# Fitting a Minibinder to a DUF503 Protein

A small, polar serine sits on a strand among valines and alanines in the target, a DUF503 domain-containing protein from a Bacillota bacterium. A helical, 91-residue minibinder lies across this surface. All structures and binding outcomes here are computer predictions, not measurements.

Target sequence: MGGVHLIVGVCLLTLRLHSTHSLKEKRSVIKRLVARMQNQLNVSVAEVDAHDIWGKAVIALSTVSLSEEVIRGIFQQAETLTEQVPGVELIDVSVSLL

Starting binder: SEKIEKFEKIVDKLLSIIEKGGSPKNIEEFEELVAALISLMESYPELSKSFRRNAKVAVAAFKSTGNRKIIRKIFAATLRQYKKELKEELQ

Predicted structure:
């Protein structure tokens, strides 16, 4: 019993990339987005799944907090950053609290 | 360079621990290896800062959830990403 009960949140963002015509273009767009999330948010984040499918990407994030509201706020910021990227459509958001 | 080779060896060891489904009892070793990676990246302050934040979250999540598969998957992917980025910084 540690006396502190951290909540772990996981968010999966499924993206469609409309303006990319190759895996190289996809990797560049996703790399920049992931780097932005790493630099601006208190998250562990990486592209997972769909690496070989141009036009699609899955980004997974995790974070920790004593507050569910803080976790959901962090994931909302990640969604906002994604929506700011031209040519990227956010098609699914899956949030789990562990 | 010798730093890249050492970095790669530590990353490979971390990935091996992660892929084998390391238990919470390996947390101390996990934390020591993460700290070693941070130390090796001191010459690249922005990359080191970004990695430290990402790794701190991953370690906390790992300790809290008892080595859940999704937490392992996310951190393994981040380790591969930082390995690639470090190689690109040096070339």

Each step mutates the template, meaning the best design so far. Mutated residues always belong to the binder, whose helices 3 and 4 face the target.

## 1. Arg53Gln and Val57Asn

On helix 3, Arg53 hydrogen-bonds to the backbone of target Asn39, and Val57 nestles against target Asn42, Val43, Ser44 and Thr63. Is this pair a predicted upgrade?

Result: No, a large downgrade. The variant has no reliable pose. Burying a polar amide in place of valine may be costly, but the two mutations cannot be separated.

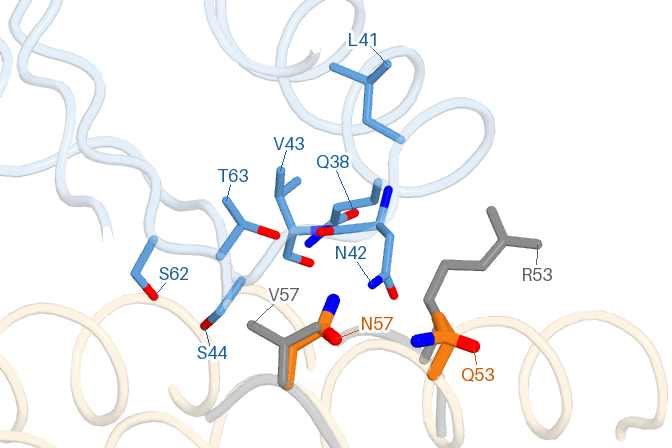
Val57Asn and Arg53Gln overlaid on the template's pose near target Gln38, Asn42 and Ser44, with old side chains gray, new ones orange and target residues blue. These views use one predicted model apiece and draw its polar contacts as dashes; only those that persist from model to model count as bonds in the text.

## 2. Lys84Glu

Lys84, on helix 4, has no lasting contact with the target. Is the variant predicted to bind more strongly than the template, or more weakly?

Result: More strongly, and it becomes the template. Glu84 makes no lasting contact either, so any explanation is indirect. The charge reversal might suit this lysine-rich helix or the target's nearby Lys31.

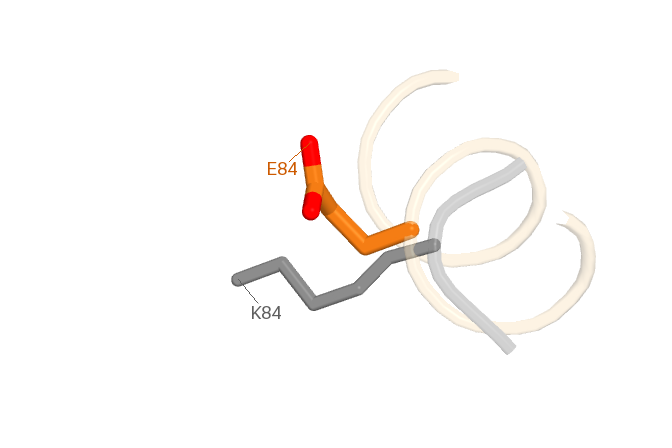
Lys84Glu, with no target residue close enough to draw.

## 3. Ser50Asn and Ile70Glu

Ser50, on helix 3, grazes target Gln38 and Asn39. Ile70, on helix 4, rests against target Val10. Do these mutations reduce predicted affinity?

Result: Yes, sharply, leaving no dependable pose. A carboxylate facing a hydrophobic strand is the likelier culprit, though Asn50 may contribute.

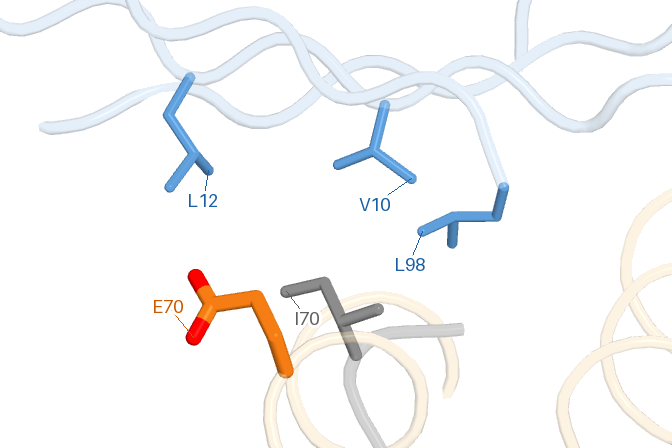
Ile70Glu beside target Val10, Leu12 and Leu98.

## 4. Arg53Leu and Asn54Gly

Arg53 hydrogen-bonds to the target backbone at Gln38 and Asn39. Its neighbor Asn54 touches and hydrogen-bonds to target Ser44. Is the variant predicted to bind worse than the template?

Result: Yes, much worse. The binder shifts: Leu53 takes over target Asn42 and Val43, Val57 moves toward target Ser62, and Gly54 only brushes Ser44. New contacts from helix 4 apparently cannot make up for the lost hydrogen bonds and displaced valine.

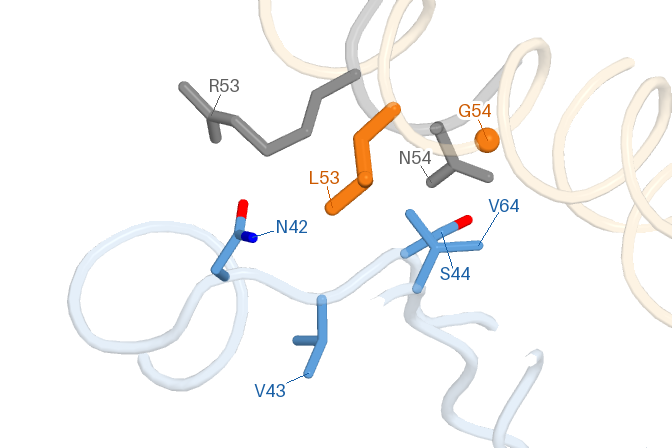
Arg53Leu and Asn54Gly near target Asn42, Val43 and Ser44, with the template overlaid on the new pose.

## 5. Arg53Gln and Tyr82Leu

Arg53 bonds to the backbone of target Gln38 and Asn39, while Tyr82, on helix 4, lightly touches Gln38. True or false: these mutations weaken predicted binding.

Result: True, greatly, and no credible pose emerges. Both mutations alter the surroundings of target Gln38, but the contacts do not establish a cause.

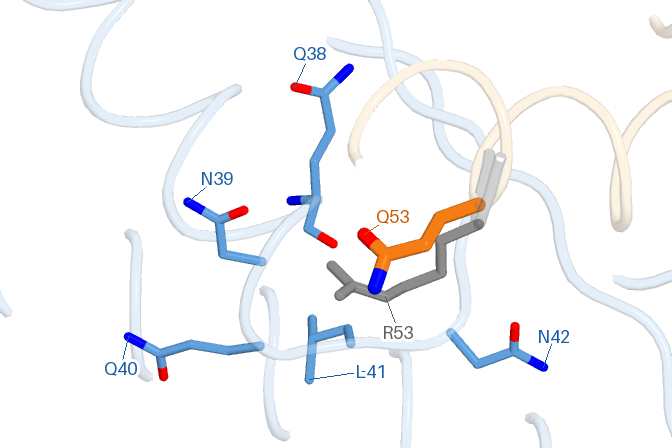
Arg53Gln near target Gln38, Asn39 and Asn42.

## 6. Thr65Ala and Ile71Leu

Thr65, at the end of helix 3, touches target Val8 and Leu98. Ile71, on helix 4, touches only Leu98. Is this pair a predicted upgrade?

Result: Yes, an upgrade, and both mutations enter the template. Ala65 keeps the Val8 contact, while Leu71 reaches both Val8 and Leu98. Removing a hydroxyl and reshaping the neighboring side chain plausibly improves the fit to this greasy patch, though neither mutation is tested alone.

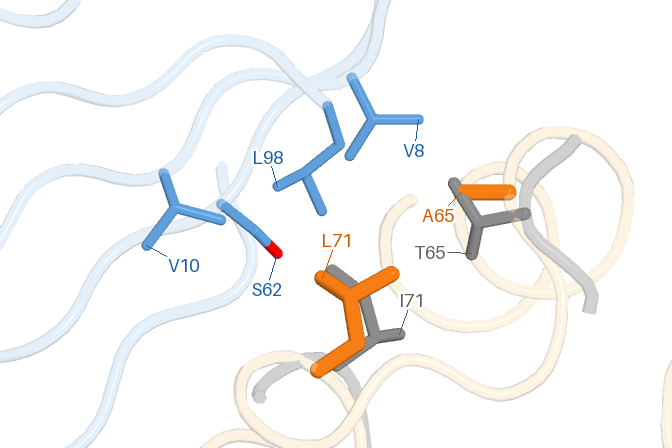
Thr65Ala and Ile71Leu around target Val8, Val10 and Leu98.

## 7. Val57Gln and Thr78Val

Val57 sits against target Asn42, Val43, Ser44 and Thr63. Thr78, on helix 4, meets target Val45 and Ala46. Which describes the variant in the prediction: a stronger binder than the template, or a weaker one?

Result: A far weaker one. Both new residues merely skim the target. Binder Ser64 also loses its hydrogen bond to the backbone of target Leu6, and Leu71 leaves target Val8, suggesting that a poor local fit loosens the wider interface.

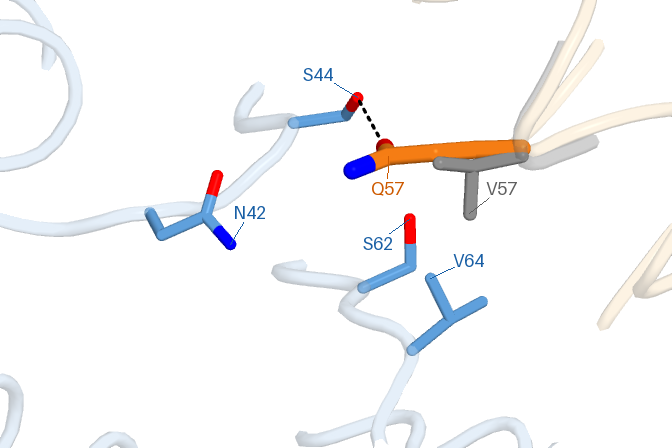
Val57Gln near target Asn42, Ser44, Ser62 and Val64, with the template overlaid on the new pose.

## 8. Asn54Leu and Thr78Phe

Asn54 hydrogen-bonds to target Ser44, and Thr78 lies against target Val45 and Ala46. Does this pair lower predicted affinity?

Result: Yes, steeply, with no trustworthy pose. Leucine cannot supply the hydrogen bond, and phenylalanine may be too bulky so close to the strand. Either could be responsible.

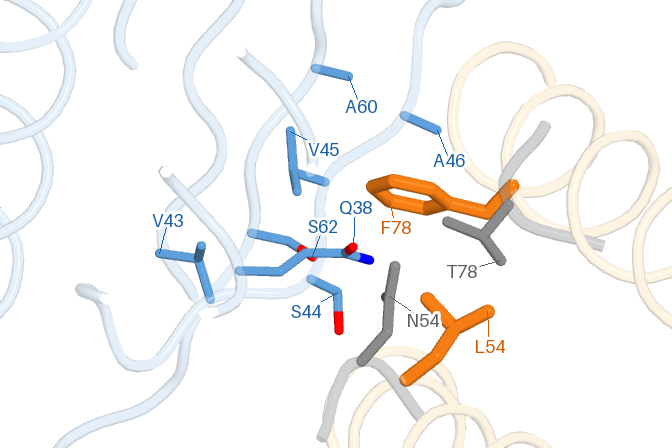
Asn54Leu and Thr78Phe near target Gln38, Ser44, Val45 and Ala46.

## 9. Val57Gly and Ser64Gln

Val57 covers target Asn42, Val43, Ser44 and Thr63. Further along helix 3, Ser64 hydrogen-bonds to the backbone of target Leu6. Is the modelled binding worse than the template's?

Result: Yes, far worse, and the pose becomes uncertain. Glycine probably leaves a gap and destabilizes the helix, while glutamine may be too long to reproduce serine's bond.

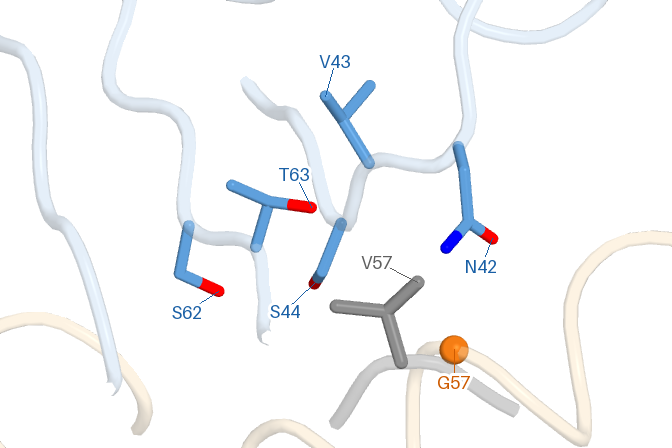
Val57Gly overlaid on the template's pose near target Asn42, Val43, Ser44 and Thr63.

## 10. Val57Asp and Ile74Lys

Val57 lies in its niche beside target Ser44, and Ile74, on helix 4, touches target Ala60. True or false: the variant is predicted to be a weaker binder.

Result: True, by a wide margin. No convincing complex forms. Both mutations put charges in the middle of the interface, where shedding water is likely to be expensive.

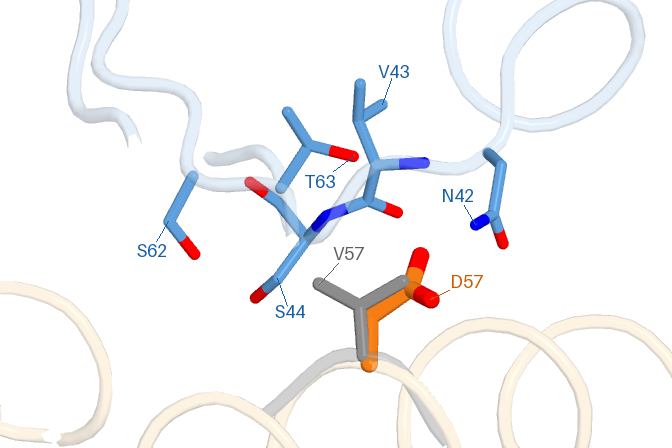
Val57Asp overlaid on the template's pose near target Val43, Ser44 and Thr63.

## 11. Ser50Thr and Tyr82Leu

In the current template, Ser50 and Tyr82 each hydrogen-bond to target Gln38. Is this pair a predicted upgrade?

Result: No, more of a sidegrade, so the template stays. Thr50 leans against Gln38 and hydrogen-bonds to target Asn39, while Leu82 has no persistent contact. Either the tyrosine's bond matters little or the threonine compensates.

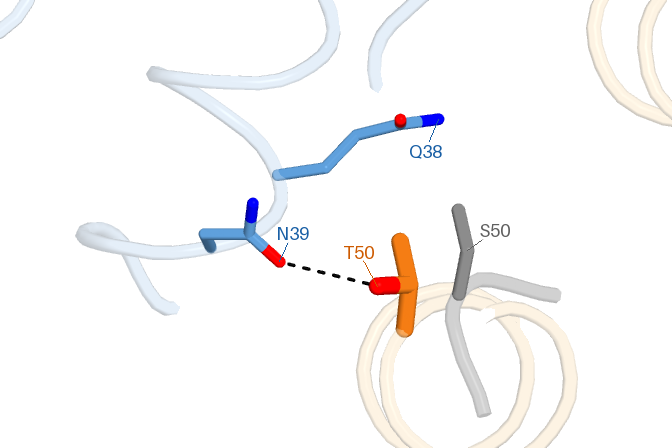
Ser50Thr beside target Gln38 and Asn39.

## 12. Val57Tyr and Ala61Tyr

Val57 contacts target Asn42, Val43, Ser44 and Thr63. One helical turn away, Ala61 touches target Val8. Should the predicted binding be stronger than the template's, or weaker?

Result: Much weaker, with no well-defined pose. Two aromatic rings probably cannot fit where helix 3 runs close to the target's strands.

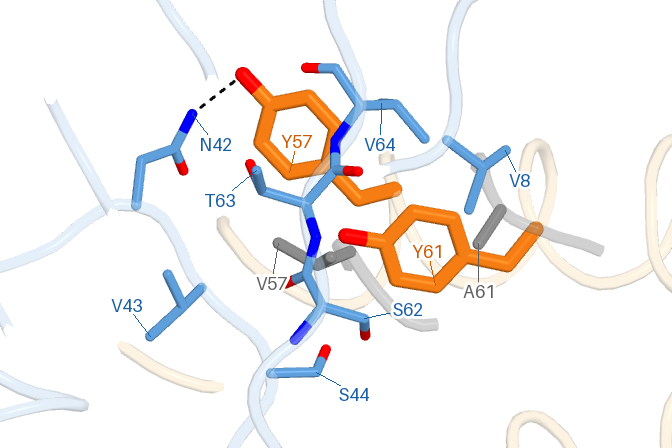
Val57Tyr and Ala61Tyr near target Val8, Ser44, Thr63 and Val64.

## 13. Arg53Phe and Ile70Leu

Arg53 hydrogen-bonds to the backbone of target Gln38, and Ile70 rests on target Val10. Do these mutations reduce computed affinity?

Result: Yes, heavily. The binder slides, Phe53 settles on target Asn42 and Val43, and Val57 moves to target Ser62 and Val64. Leu70 hardly reaches Val10. The resemblance to step 4 suggests that a hydrophobic residue at binder position 53 competes for Val57's place.

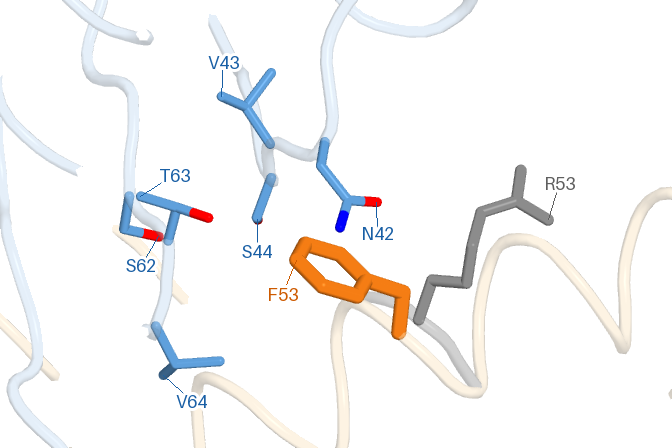
Arg53Phe near target Asn42, Val43 and Val64, with the template overlaid on the new pose.

## 14. Ala65Phe and Ala77Met

Ala65 touches target Val8. Ala77, on helix 4, just brushes target Ala46, Glu47 and Val48. Is the variant expected to bind worse than the template?

Result: Yes, much worse, and it cannot be placed reliably. Both mutations add bulk close to the target, so crowding at either position is plausible.

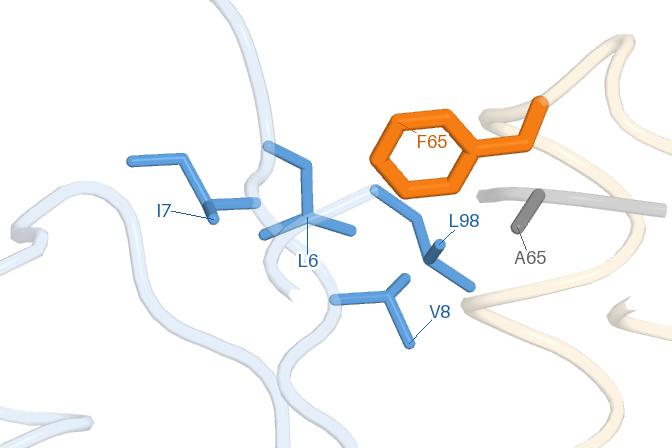
Ala65Phe near target Leu6, Val8 and Leu98.

## 15. Ile74Glu and Glu85Gln

On helix 4, Ile74 contacts target Ala60 and Glu85 grazes target Lys31. True or false: this pair weakens predicted binding.

Result: True, severely, with no dependable pose. As in step 10, a charge replaces Ile74 among hydrophobic target residues, which is the more probable problem. Losing an attraction to Lys31 may add to it.

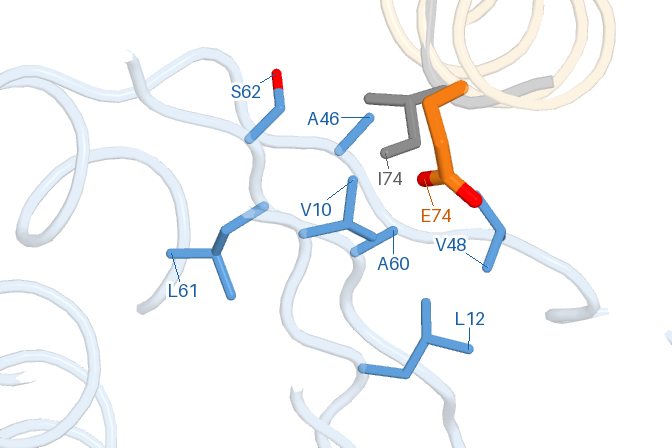
Ile74Glu overlaid on the template's pose near target Val10, Leu12, Val48 and Ala60.

## 16. Arg53Gln and Lys69Pro

Arg53 hydrogen-bonds to the backbone of target Gln38. Lys69, at the start of helix 4, has no sustained target contact. Is this pair a predicted upgrade?

Result: Yes, an upgrade, and both mutations join the template. Gln53 only skims target Gln38 and Val43, but Asn54 now touches and hydrogen-bonds to Gln38, and Ser64 settles against target Leu6. Pro69 stays clear of the target and may stiffen the helix's first turn.

Arg53Gln also appears in the losing variants of steps 1 and 5, with other partners and templates, so its own contribution remains uncertain.

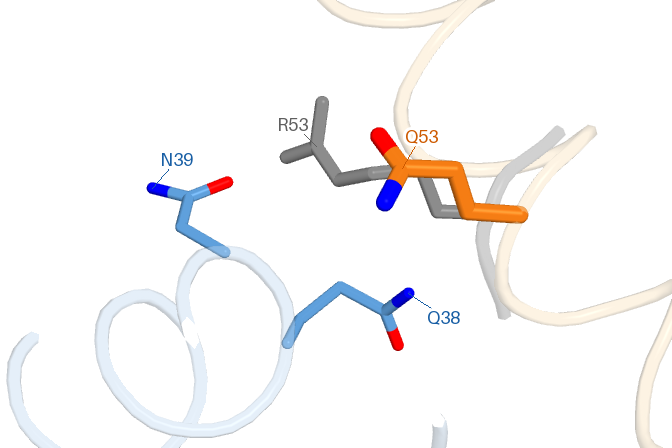
Arg53Gln beside target Gln38 and Asn39.

## 17. Thr78Ile

Thr78 rests against target Ala46. Which fits the prediction: a stronger binder than the template, or a weaker one?

Result: A far weaker one. Ile78 makes only glancing contact with target Ser44, Ala46 and Ser62. Asn54 loses its bond to target Gln38, and Leu71 again leaves target Val8. This mutation isolates the position. Valine, phenylalanine and isoleucine all appear in losing variants and all lack threonine's hydroxyl, suggesting a need for a small, partly polar side chain.

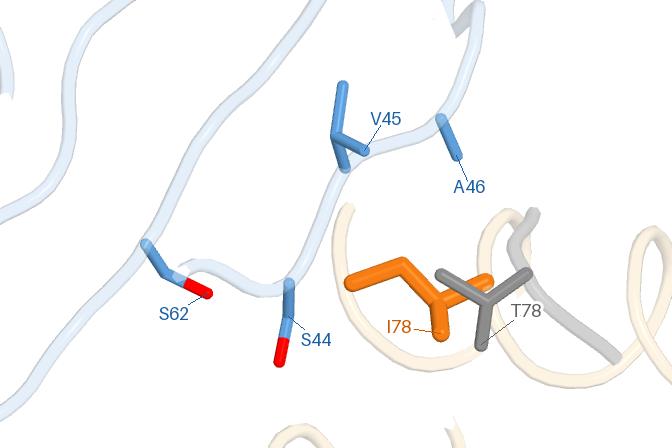
Thr78Ile near target Ser44, Val45, Ala46 and Ser62.

## 18. Leu47Ile

Leu47, on helix 3, makes no regular contact with the target. Does the mutation reduce predicted affinity?

Result: No, it leaves it about the same, and the template is retained. Ile47 also stays off the target, as might be expected of a conservative swap. Ser64 no longer rests against target Leu6, at little apparent cost.

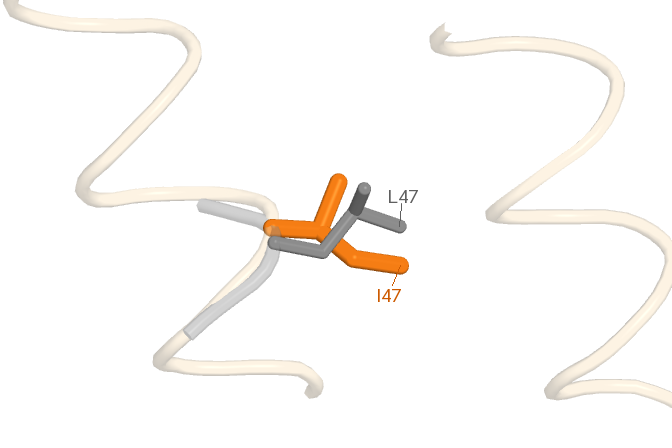
Leu47Ile, with no target residue near enough to draw.

## 19. Ala61Leu

Ala61, on helix 3, touches target Val8. Is the variant predicted to bind worse than the template?

Result: Yes, far worse, with no credible pose. Leucine is hydrophobic like alanine, so size is the likely problem. That also fits the tyrosine in step 12.

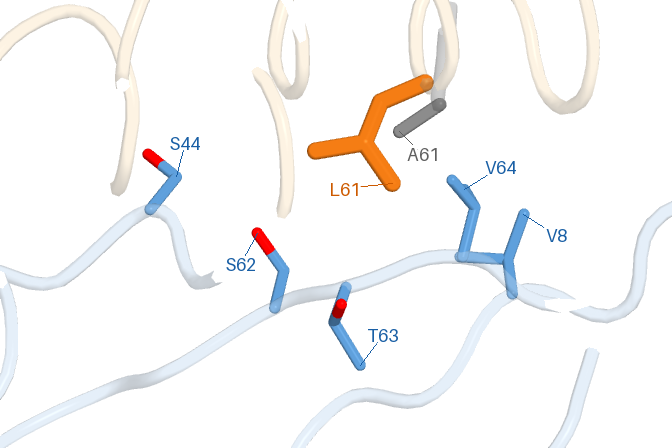
Ala61Leu near target Val8, Ser44, Ser62 and Val64.

## The final design

The best design comes from step 16 and carries Arg53Gln, Thr65Ala, Lys69Pro, Ile71Leu and Lys84Glu. It is predicted to bind far better than the starting binder, with a confidently modelled interface.

Final binder: SEKIEKFEKIVDKLLSIIEKGGSPKNIEEFEELVAALISLMESYPELSKSFRQNAKVAVAAFKSAGNRPILRKIFAATLRQYKEELKEELQ

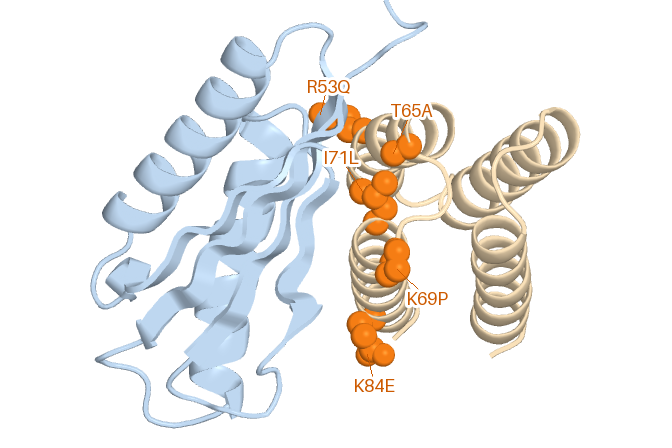
The final complex, with the target pale blue, the binder pale orange and side chains that differ from the start as orange spheres.

## What this target wants

The predictions favor a close, mostly hydrophobic fit across the target's strands. Binder Val57 lies against target Asn42, Val43, Ser44 and Thr63, and every replacement tried fares badly, though always alongside another mutation. Ala61 and Ala65 stay small over target Val8. Ile70, Leu71 and Ile74 supply aliphatic side chains for target Val8, Val10, Ala60 and Leu98.

The favored polar residues are compact: Asn54 bonding to target Gln38 and Ser44, Ser64 bonding to the backbone of target Leu6, and Thr78 beside target Ala46. At the edges, binder Lys73 and Glu88 form salt bridges with target Asp49 and Lys31, respectively. Away from the contact surface, the predictions favor Glu84 and, together with Gln53, Pro69.

The clearest things to avoid are extra bulk at binder position 61 and a larger hydrophobic residue at 78. Paired mutations also argue against charges at 57, 70 or 74, hydrophobic residues at 53, bulk at 57 or 65, and removing Asn54's hydrogen-bonding side chain.